Substitutions in a minibinder against a NERD domain-containing protein

The target is a NERD domain-containing protein from Eubacteriales.

Target sequence: MDYETKDKLFLVEYKNAKVQGAKKPEAFKPKDEKVLNKVAKKFYDSLHYLTLLGKEKPKEYVYILEYPYGDSSSRKMVRNRLKGKLPFTLQENIGKGKRLIEKVEVLSIAEWNANDQYGKFPIRPCE

Starting binder: GKTFEINFSKLFRLARRRARKYGNKVPSSITIIGLLPKGDYLYLFLAVYLKNADDDDDDDDDDDDDLYFYMNVIIDENNDAFYHPHDLPFFQ

In silico complex, binder last:
């Protein structure tokens, strides 16, 4: 997997609610609107900075998410809610084929490491 | 072949060291915004978000400050992580 392809850039956000030192890891609510607004904000912060650097290729946003009792189904729900906060619809209205984002994924570390492309750069979580 | 592992414990350690110049702040999250394998190294460009060091609230995701900084990191063949010795002249 190229980090950057001819057609897009990859951004990776990492959240591991299972890392200890955390007081109550089960209190983390991955579907909460406040949580998801923060994840979306980091995409927009990165988009702004990369645009200023002239890196304007569309982005693929991968949210690496570990939390208690997390499974594929619950990560899919997180992805669907997060997608609504990213500029998929907005970019259609900006005109002239401006593409800001190609897709969003929400993956566990295991899913990232098992992916044929992402797994070329295996992730080791915080201890 | 060479496999470059992204070890977040090592990335957070480097981020905590650099965060010292921001007073009572510690890294709360890291966003990878650049990843480039080149030669014997993997180059990472990171956004490091900060929170107050006294904030120990886990019943909700911690409120990150709007404060963040960028840093460049390299990962070598032994998967050790270091600050980049120079600014990257170009990053794709």
């Amino acid at each position: 997997m190229d980090y950057e392809t001819k057609d897009k850039l990859f951004l990776v956000e990492y959240k591991n609610a299972k890392v200890q030192g955390a007081k109550k890891p089960e209190a983390f609510k991955p579907k909460d609107e406040k949580v998801l607004n923060k994840v979306a904000k980091k995409f927009y912060d990165s988009l702004h900075y990369l645009t200023l650097l002239g890196k304007e290729k569309p982005k693929e946003y991968v949210y690496i998410l570990e939390y208690p009792y997390g499974d594929s189904s619950s990560r899919k729900m997180v992805r669907n809610r997060l997608k609504g906060k990213l500029p998929f619809t907005l970019q259609e209205n900006i005109g002239k084929g401006k593409r800001l984002i190609e897709k969003v994924e929400v993956l566990s570390i295991a899913e990232w490491n098992a992916n044929d492309q992402y797994g070329k750069f295996p992730i080791r979580p915080c201890e | 072949g060479k496999t470059f592992e992204i070890n977040f414990s090592k990335l957070f350690r480097l981020a905590r060291r650099r965060a010292r110049k921001y007073g009572n702040k510690v890294p709360s999250s890291i966003t990878i915004i650049g990843l480039l394998p080149k030669g014997d190294y993997l180059y990472l460009f990171l956004a490091v978000y900060l929170k107050n060091a006294d904030d120990d609230d886990d019943d909700d995701d911690d409120d990150d400050d709007d404060l963040y900084f960028y840093m460049n990191v390299i990962i070598d063949e032994n998967n050790d992580a270091f600050y980049h010795p120079h600014d990257l002249p170009f990053f794709q």

All structures and binding outcomes here are computed predictions, not measurements.

1. What do E5N and D60L do to the starting binder, the first parent? Its E5 forms a salt bridge with target R124, while D60 has no stable partner. Prediction: no appreciable change, so the parent stays. N5 only grazes target P122, and L60 finds no partner. The salt bridge appears dispensable in this setting.

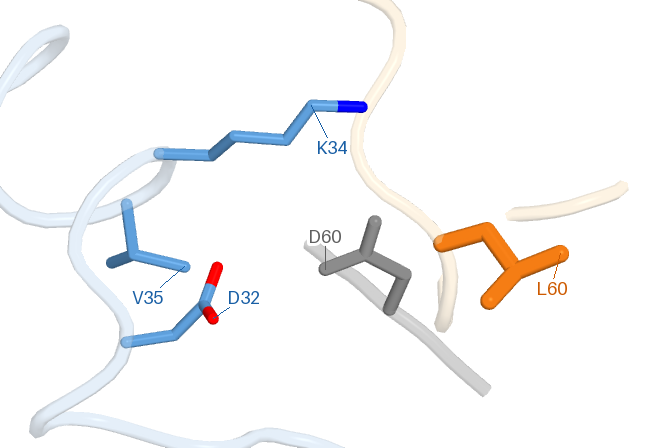
D60L near target D32, K34 and V35, with the old side chain gray, the new one orange and target residues blue. Each close-up shows one of several predicted models, with close polar atoms joined by dashes; the description keeps to bonds found in a majority of the models.

2. How does the binder respond to I6K and L35K? Loop residue I6 rests against target F121 and I123 and makes backbone hydrogen bonds to P122 and R124. L35, in the first strand, touches target Y3 and F121. Prediction: a large loss, and the parent is kept. The variant cannot be placed reliably on the target. Charged lysines probably suit this hydrophobic patch poorly, though either could be responsible.

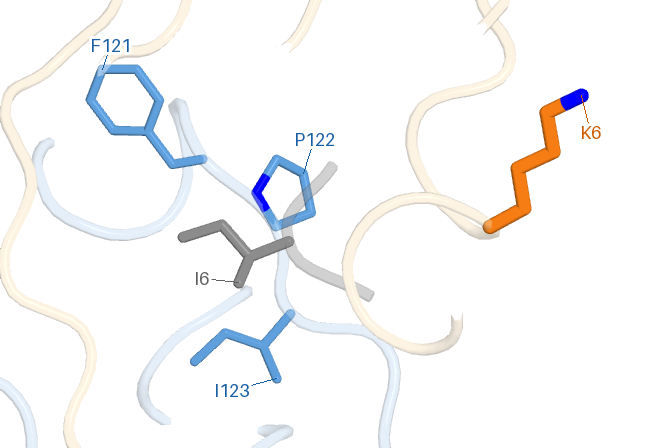
I6K beside target F121, P122 and I123, with the variant laid onto the parent's pose.

3. What follows from E5D, I32E and L35I? Binder E5 pairs with target R124, L35 touches Y3 and F121, and I32 meets V12 through both side chain and backbone. Prediction: the variant comes out far behind and is dropped. D5 preserves the salt bridge, but I35 loses target Y3, and E32 retains only the backbone hydrogen bond. Putting a carboxylate beside a nonpolar side chain is a plausible part of the cost.

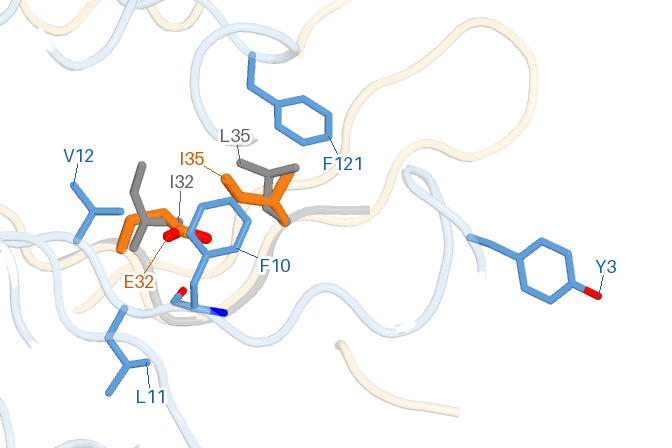
L35I and I32E with target Y3, F10, L11, V12 and F121.

4. What happens with D58S, D61N and D66S? Binder D58 lies against target A22, K23 and K24, the D61 backbone bonds to K38, and D66 forms a salt bridge with K41. Prediction: the variant is level with the parent, which stays. Both serines lack steady contacts, while N61 keeps the bond to target K38 and adds V35. Binder D65 now reaches target K41, suggesting that neighbours in this acidic stretch can cover for one another.

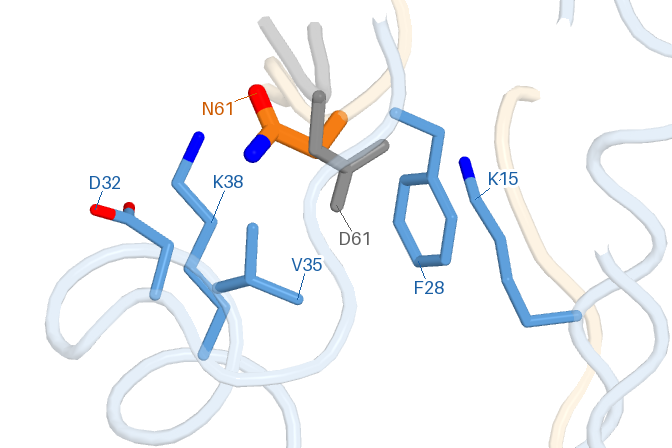
D61N with target K15, F28, D32, V35 and K38.

5. How do T31I, F45T and Y70F affect the binder's sheet? T31 hydrogen-bonds to target E13, while F45 and Y70 both lean on target Y49. Prediction: the modelled interface improves, and this variant becomes the parent. I31 lies against target E13 and K42, F70 stays on target Y49, and T45 loses contact. Binder S29 gains a hydrogen bond to target E13, and binder D65 a salt bridge to K42. Isoleucine may suit the nonpolar stems of those charged side chains, but the three substitutions share the credit.

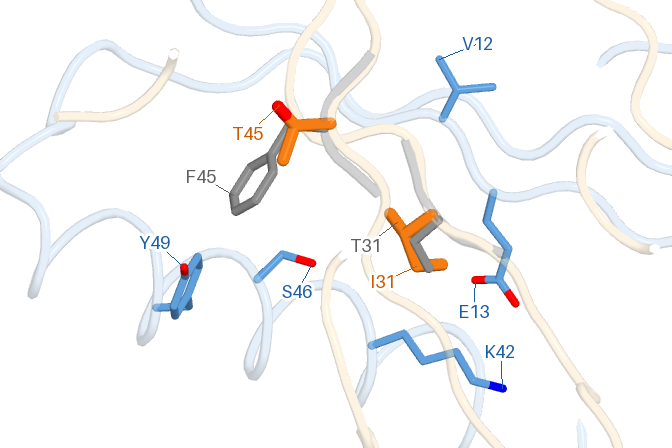
T31I and F45T with target V12, E13, K42, S46 and Y49.

6. What is the effect of N52D and D59Y? Binder N52 has no regular partner, and D59 touches target K24 and A27. Prediction: little difference, so neither is kept. D52 remains out of contact, and Y59 touches only target A27. Neither position seems to contribute much.

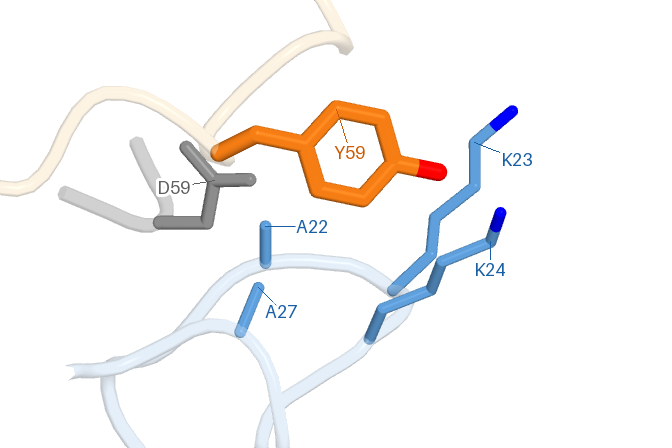
D59Y near target A22, K23, K24 and A27.

7. What if D59Y accompanies the reversion I31T? Binder I31 sits against target E13 and K42, and D59 against K24 and A27. Prediction: essentially a tie, leaving the parent in place. T31 recovers its hydrogen bond to target E13, while Y59 reaches A22 and the A17 backbone. Position 31 apparently accepts either residue, which cautions against crediting isoleucine alone for the gain in variant 5.

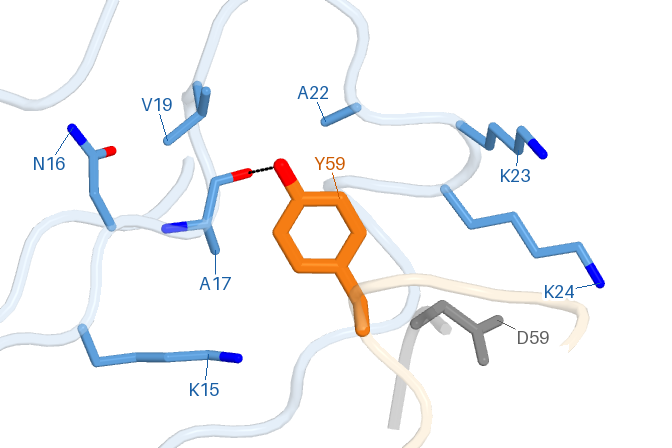
D59Y with target residues including A17, A22, K23 and K24.

8. How does I6K fare alongside D61E? Binder I6 touches target I123 and bonds through its backbone to P122 and R124, whereas D61 just brushes K15 and K38. Prediction: the modelled interface deteriorates sharply, and the variant is discarded. The binder shifts, neither new residue holds a contact, and binder T3, E5 and N7 lose interactions with target P122 and R124. Since D61 did so little, lysine at 6 is the likelier cause.

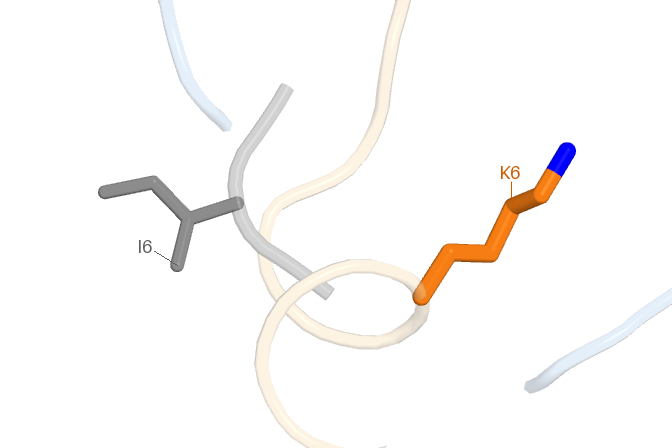
I6K, with the old binder laid onto the new pose and no target residue near enough to draw.

9. What comes of S29F and P37W? Binder S29 hydrogen-bonds to target E13 and touches K42, while P37 rests on F121. Prediction: a large loss, so the parent stands. F29 touches target E13, K15 and K42, and W37 reaches Y3 as well as F121. However, the binder moves, and its Y49 loses a hydrogen bond to target D45. The bulky rings may make their contacts at the expense of the overall fit.

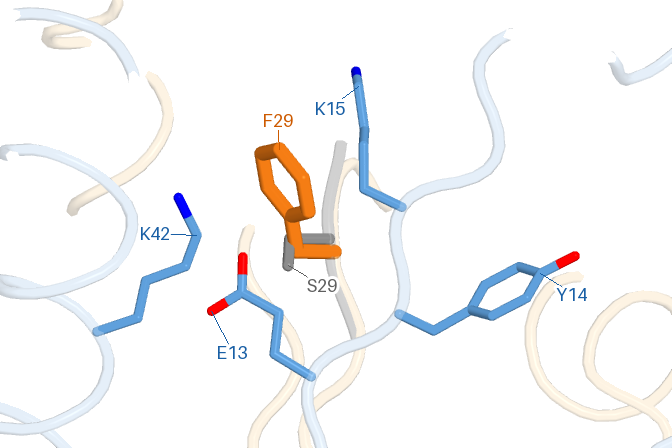
S29F with target E13, Y14, K15 and K42.

10. Where do Y49K and D58E lead? Binder Y49, in the second strand, lies against target K42 and D45 and hydrogen-bonds to the latter. D58 has no lasting contact in this parent. Prediction: the variant falls behind and is not kept. K49 merely skims target K42, E58 finds nothing, and binder D65 loses its salt bridge. A flexible lysine probably cannot replace a ring that offers both a broad surface and a hydroxyl.

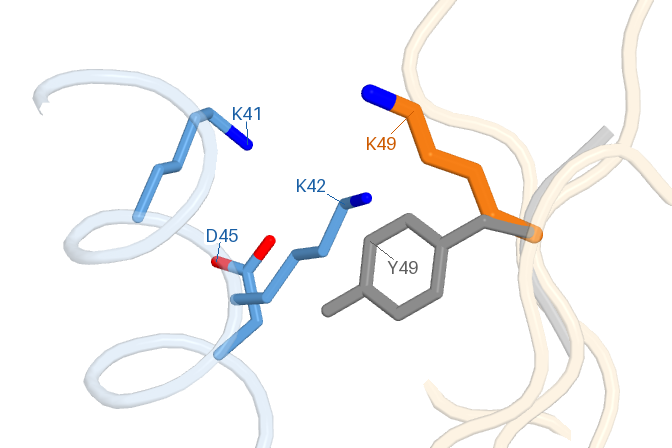
Y49K with target K41, K42 and D45.

11. What do F4I, I6K and F91L do together? Binder F4 lightly touches target K120, F121 and P122, I6 lies along P122 to R124, and F91 contacts L50 and K55. Prediction: a severe loss, with the parent retained. No dependable binding arrangement emerges. Every variant containing I6K has now fared very poorly, which implicates it, although removing two aromatic rings may also matter.

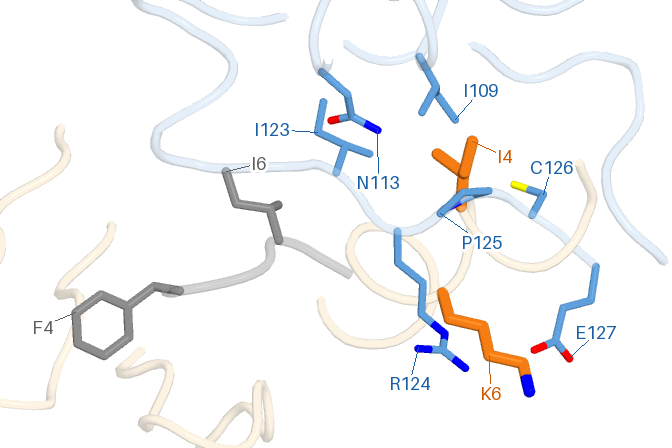
F4I and I6K laid onto the parent's pose, with target residues including I123, R124 and P125.

12. What about I6V, L35T and L42I? Binder I6 touches target I123, while L35 and L42 both meet F121. Prediction: the modelled interface deteriorates, so none is adopted. V6 keeps the backbone bonds but loses target I123, T35 leaves F121 and only grazes Y3, and I42 stays on F121. The binder shifts, and its P37 also leaves target F121. The shorter side chains probably cover this hydrophobic patch less well.

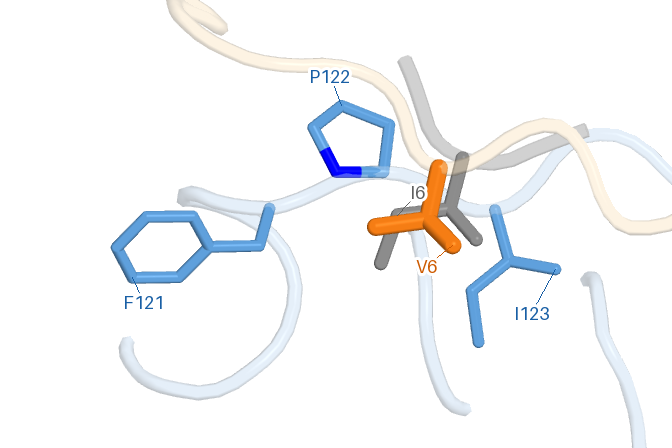
I6V with target F121, P122 and I123.

13. How do I32V, Y49N and D59Q compare with the parent? Binder I32 pairs with target V12, Y49 contacts K42 and D45, and D59 touches K24 and A27. Prediction: a loss, and the parent remains. The binder shifts so that V32 pairs with target F10 instead, suggesting a slip in strand alignment. N49 hydrogen-bonds to target K42 but loses D45, and Q59 has no partner. Either the slip or the missing ring could explain the result.

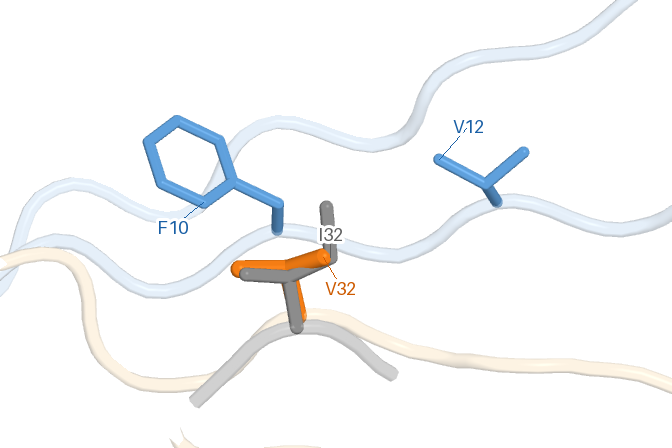
I32V with target F10 and V12.

14. What results from N7D, F70Y and L88E? Binder N7 lies against target R124, F70 against target Y49, and L88 makes no steady contact. Prediction: no clear change, so the parent is retained. D7 adds a salt bridge to target R124, Y70 keeps the aromatic contact, and E88 stays unengaged. An extra charge pair need not help, perhaps because water competes for exposed charges.

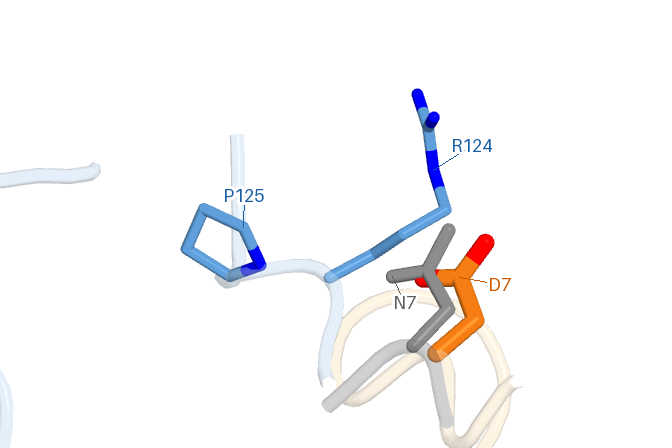
N7D with target R124 and P125.

15. And N7S with F70Y? Again, binder N7 starts against target R124 and F70 against target Y49. Prediction: a gain, and the variant becomes the parent. Y70 holds its contact, while S7 still touches target R124 and adds a hydrogen bond to E127. Binder S9 also engages target E127, although binder K10 comes near the like-charged R124 and binder I6 loses I123. F70Y brought no gain in variant 14, so the small hydroxyl at 7 is the likelier contributor, though it is not tested alone.

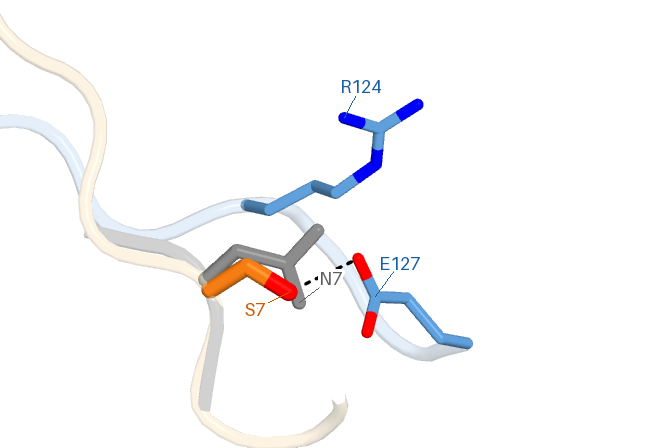
N7S with target R124 and E127.

16. What changes with L36D, L67Y and Y70F? Binder L36 brushes target D2, L67 has no stable partner, and Y70 rests on target Y49. Prediction: the variant comes out behind and is set aside. D36 reaches target M1, Y67 finds no partner, and F70 keeps its contact. The binder shifts, and its S7 and S9 lose interactions with target E127. That may account for the loss, but no single substitution can be blamed.

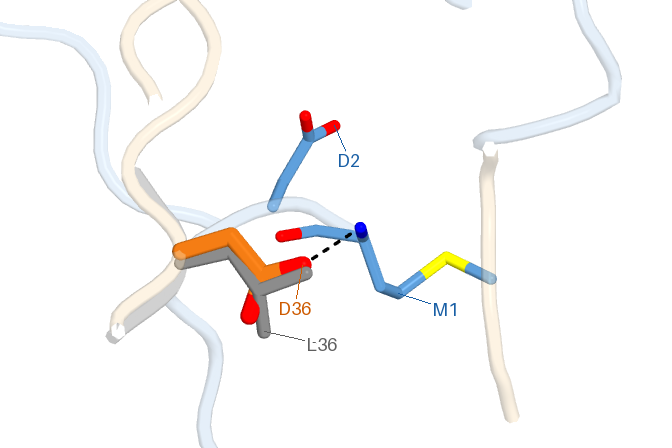
L36D with target M1 and D2.

17. How does L36D behave with D59Y? Binder L36 has only a glancing contact with target D2, and D59 now has no steady one. Prediction: the two designs are about even, and the parent stays. D36 skims target E4, while Y59 settles against A27 and F28. Aspartate seems tolerated at 36, pointing toward the other substitutions in variant 16.

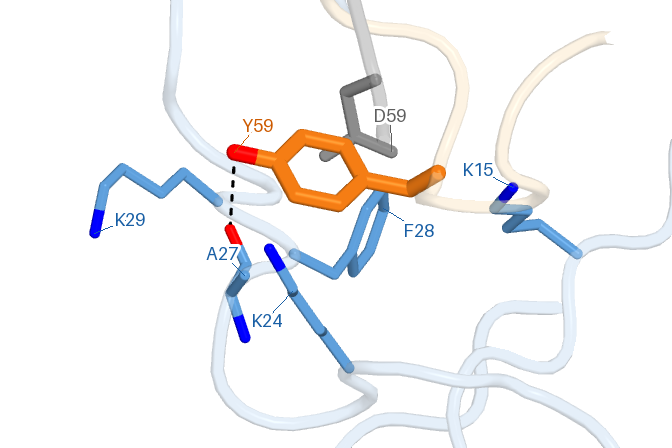
D59Y with target K15, K24, A27, F28 and K29, the old binder laid onto the new pose.

18. What does V48A with D59Y bring? Neither binder residue has a consistent target contact. Prediction: a loss, so both are left out. The new residues also lack contacts, yet binder S7 and S9 lose interactions with target E127. Because earlier variants with D59Y were neutral, suspicion falls on V48A. Trimming this strand residue may loosen the binder's own fold, but the contacts do not establish that.

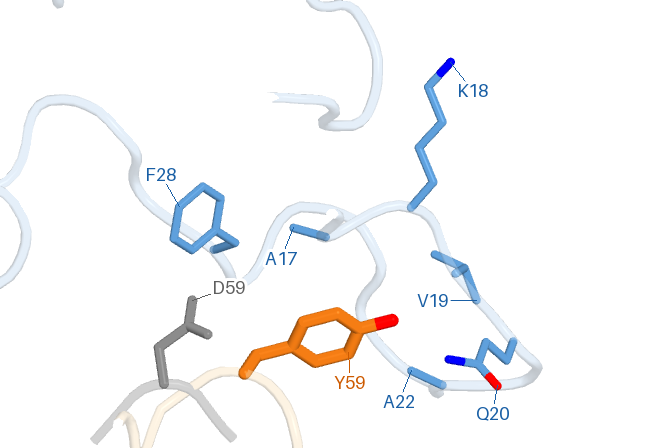
D59Y with target residues including A17, V19, A22 and F28, the old binder laid onto the new pose.

19. What is the outcome of E5Q, I6T and Q92K? Binder E5 forms a salt bridge with target R124, I6 makes backbone bonds to P122 and R124, and Q92 grazes D2. Prediction: the variant lands far behind, and the parent is kept. Q5 lies along target P122 to R124 without the salt bridge, T6 keeps the backbone bonds, and K92 has no partner. Binder S9 loses interactions with target E127. Variant 1 tolerated losing the salt bridge, so a polar residue at 6 is a plausible cause, though unproven.

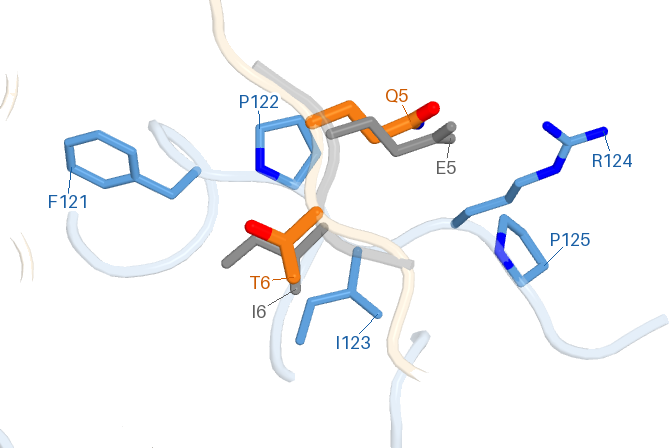
I6T and E5Q with target F121, P122, I123, R124 and P125.

The best design overall is variant 15, whose confidently modelled interface comes out ahead of the starting one. It carries N7S, T31I and F45T, with position 70 back to tyrosine.

Final binder: GKTFEISFSKLFRLARRRARKYGNKVPSSIIIIGLLPKGDYLYLTLAVYLKNADDDDDDDDDDDDDLYFYMNVIIDENNDAFYHPHDLPFFQ

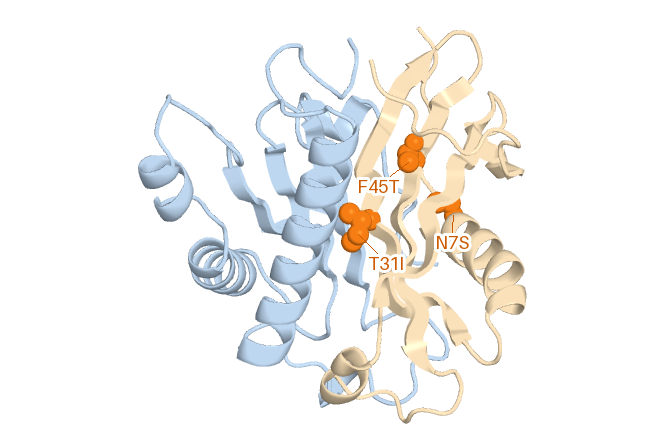
The whole final complex, with the target pale blue, the binder pale orange and side chains that differ from the start as orange spheres.

What does this target want from a binder? The predictions favor backbone pairing at two places, binder I6 with target P122 and R124, and binder I32 with target V12. They also favor hydrophobic cover for target Y3 and F121, supplied by binder L35, P37 and L42. Every variant altering position 6, 32 or 35 falls behind, though always with other substitutions present, so isoleucine, isoleucine and leucine are the safest choices there.

Along the target's helix, the predictions favor binder Y49 against K42 and D45, an aromatic ring at binder position 70 against target Y49, and F91 retained near target L50. Small hydroxyl side chains suit binder positions 7 and 9 beside target E127, and position 29 beside target E13. Position 31 accepts isoleucine or threonine, and the acidic stretch tolerates several changes. The predictions argue against charged or polar residues at the hydrophobic contacts, paired bulky rings at 29 and 37, and trimming V48. An added salt bridge or contact is no guarantee of a predicted gain.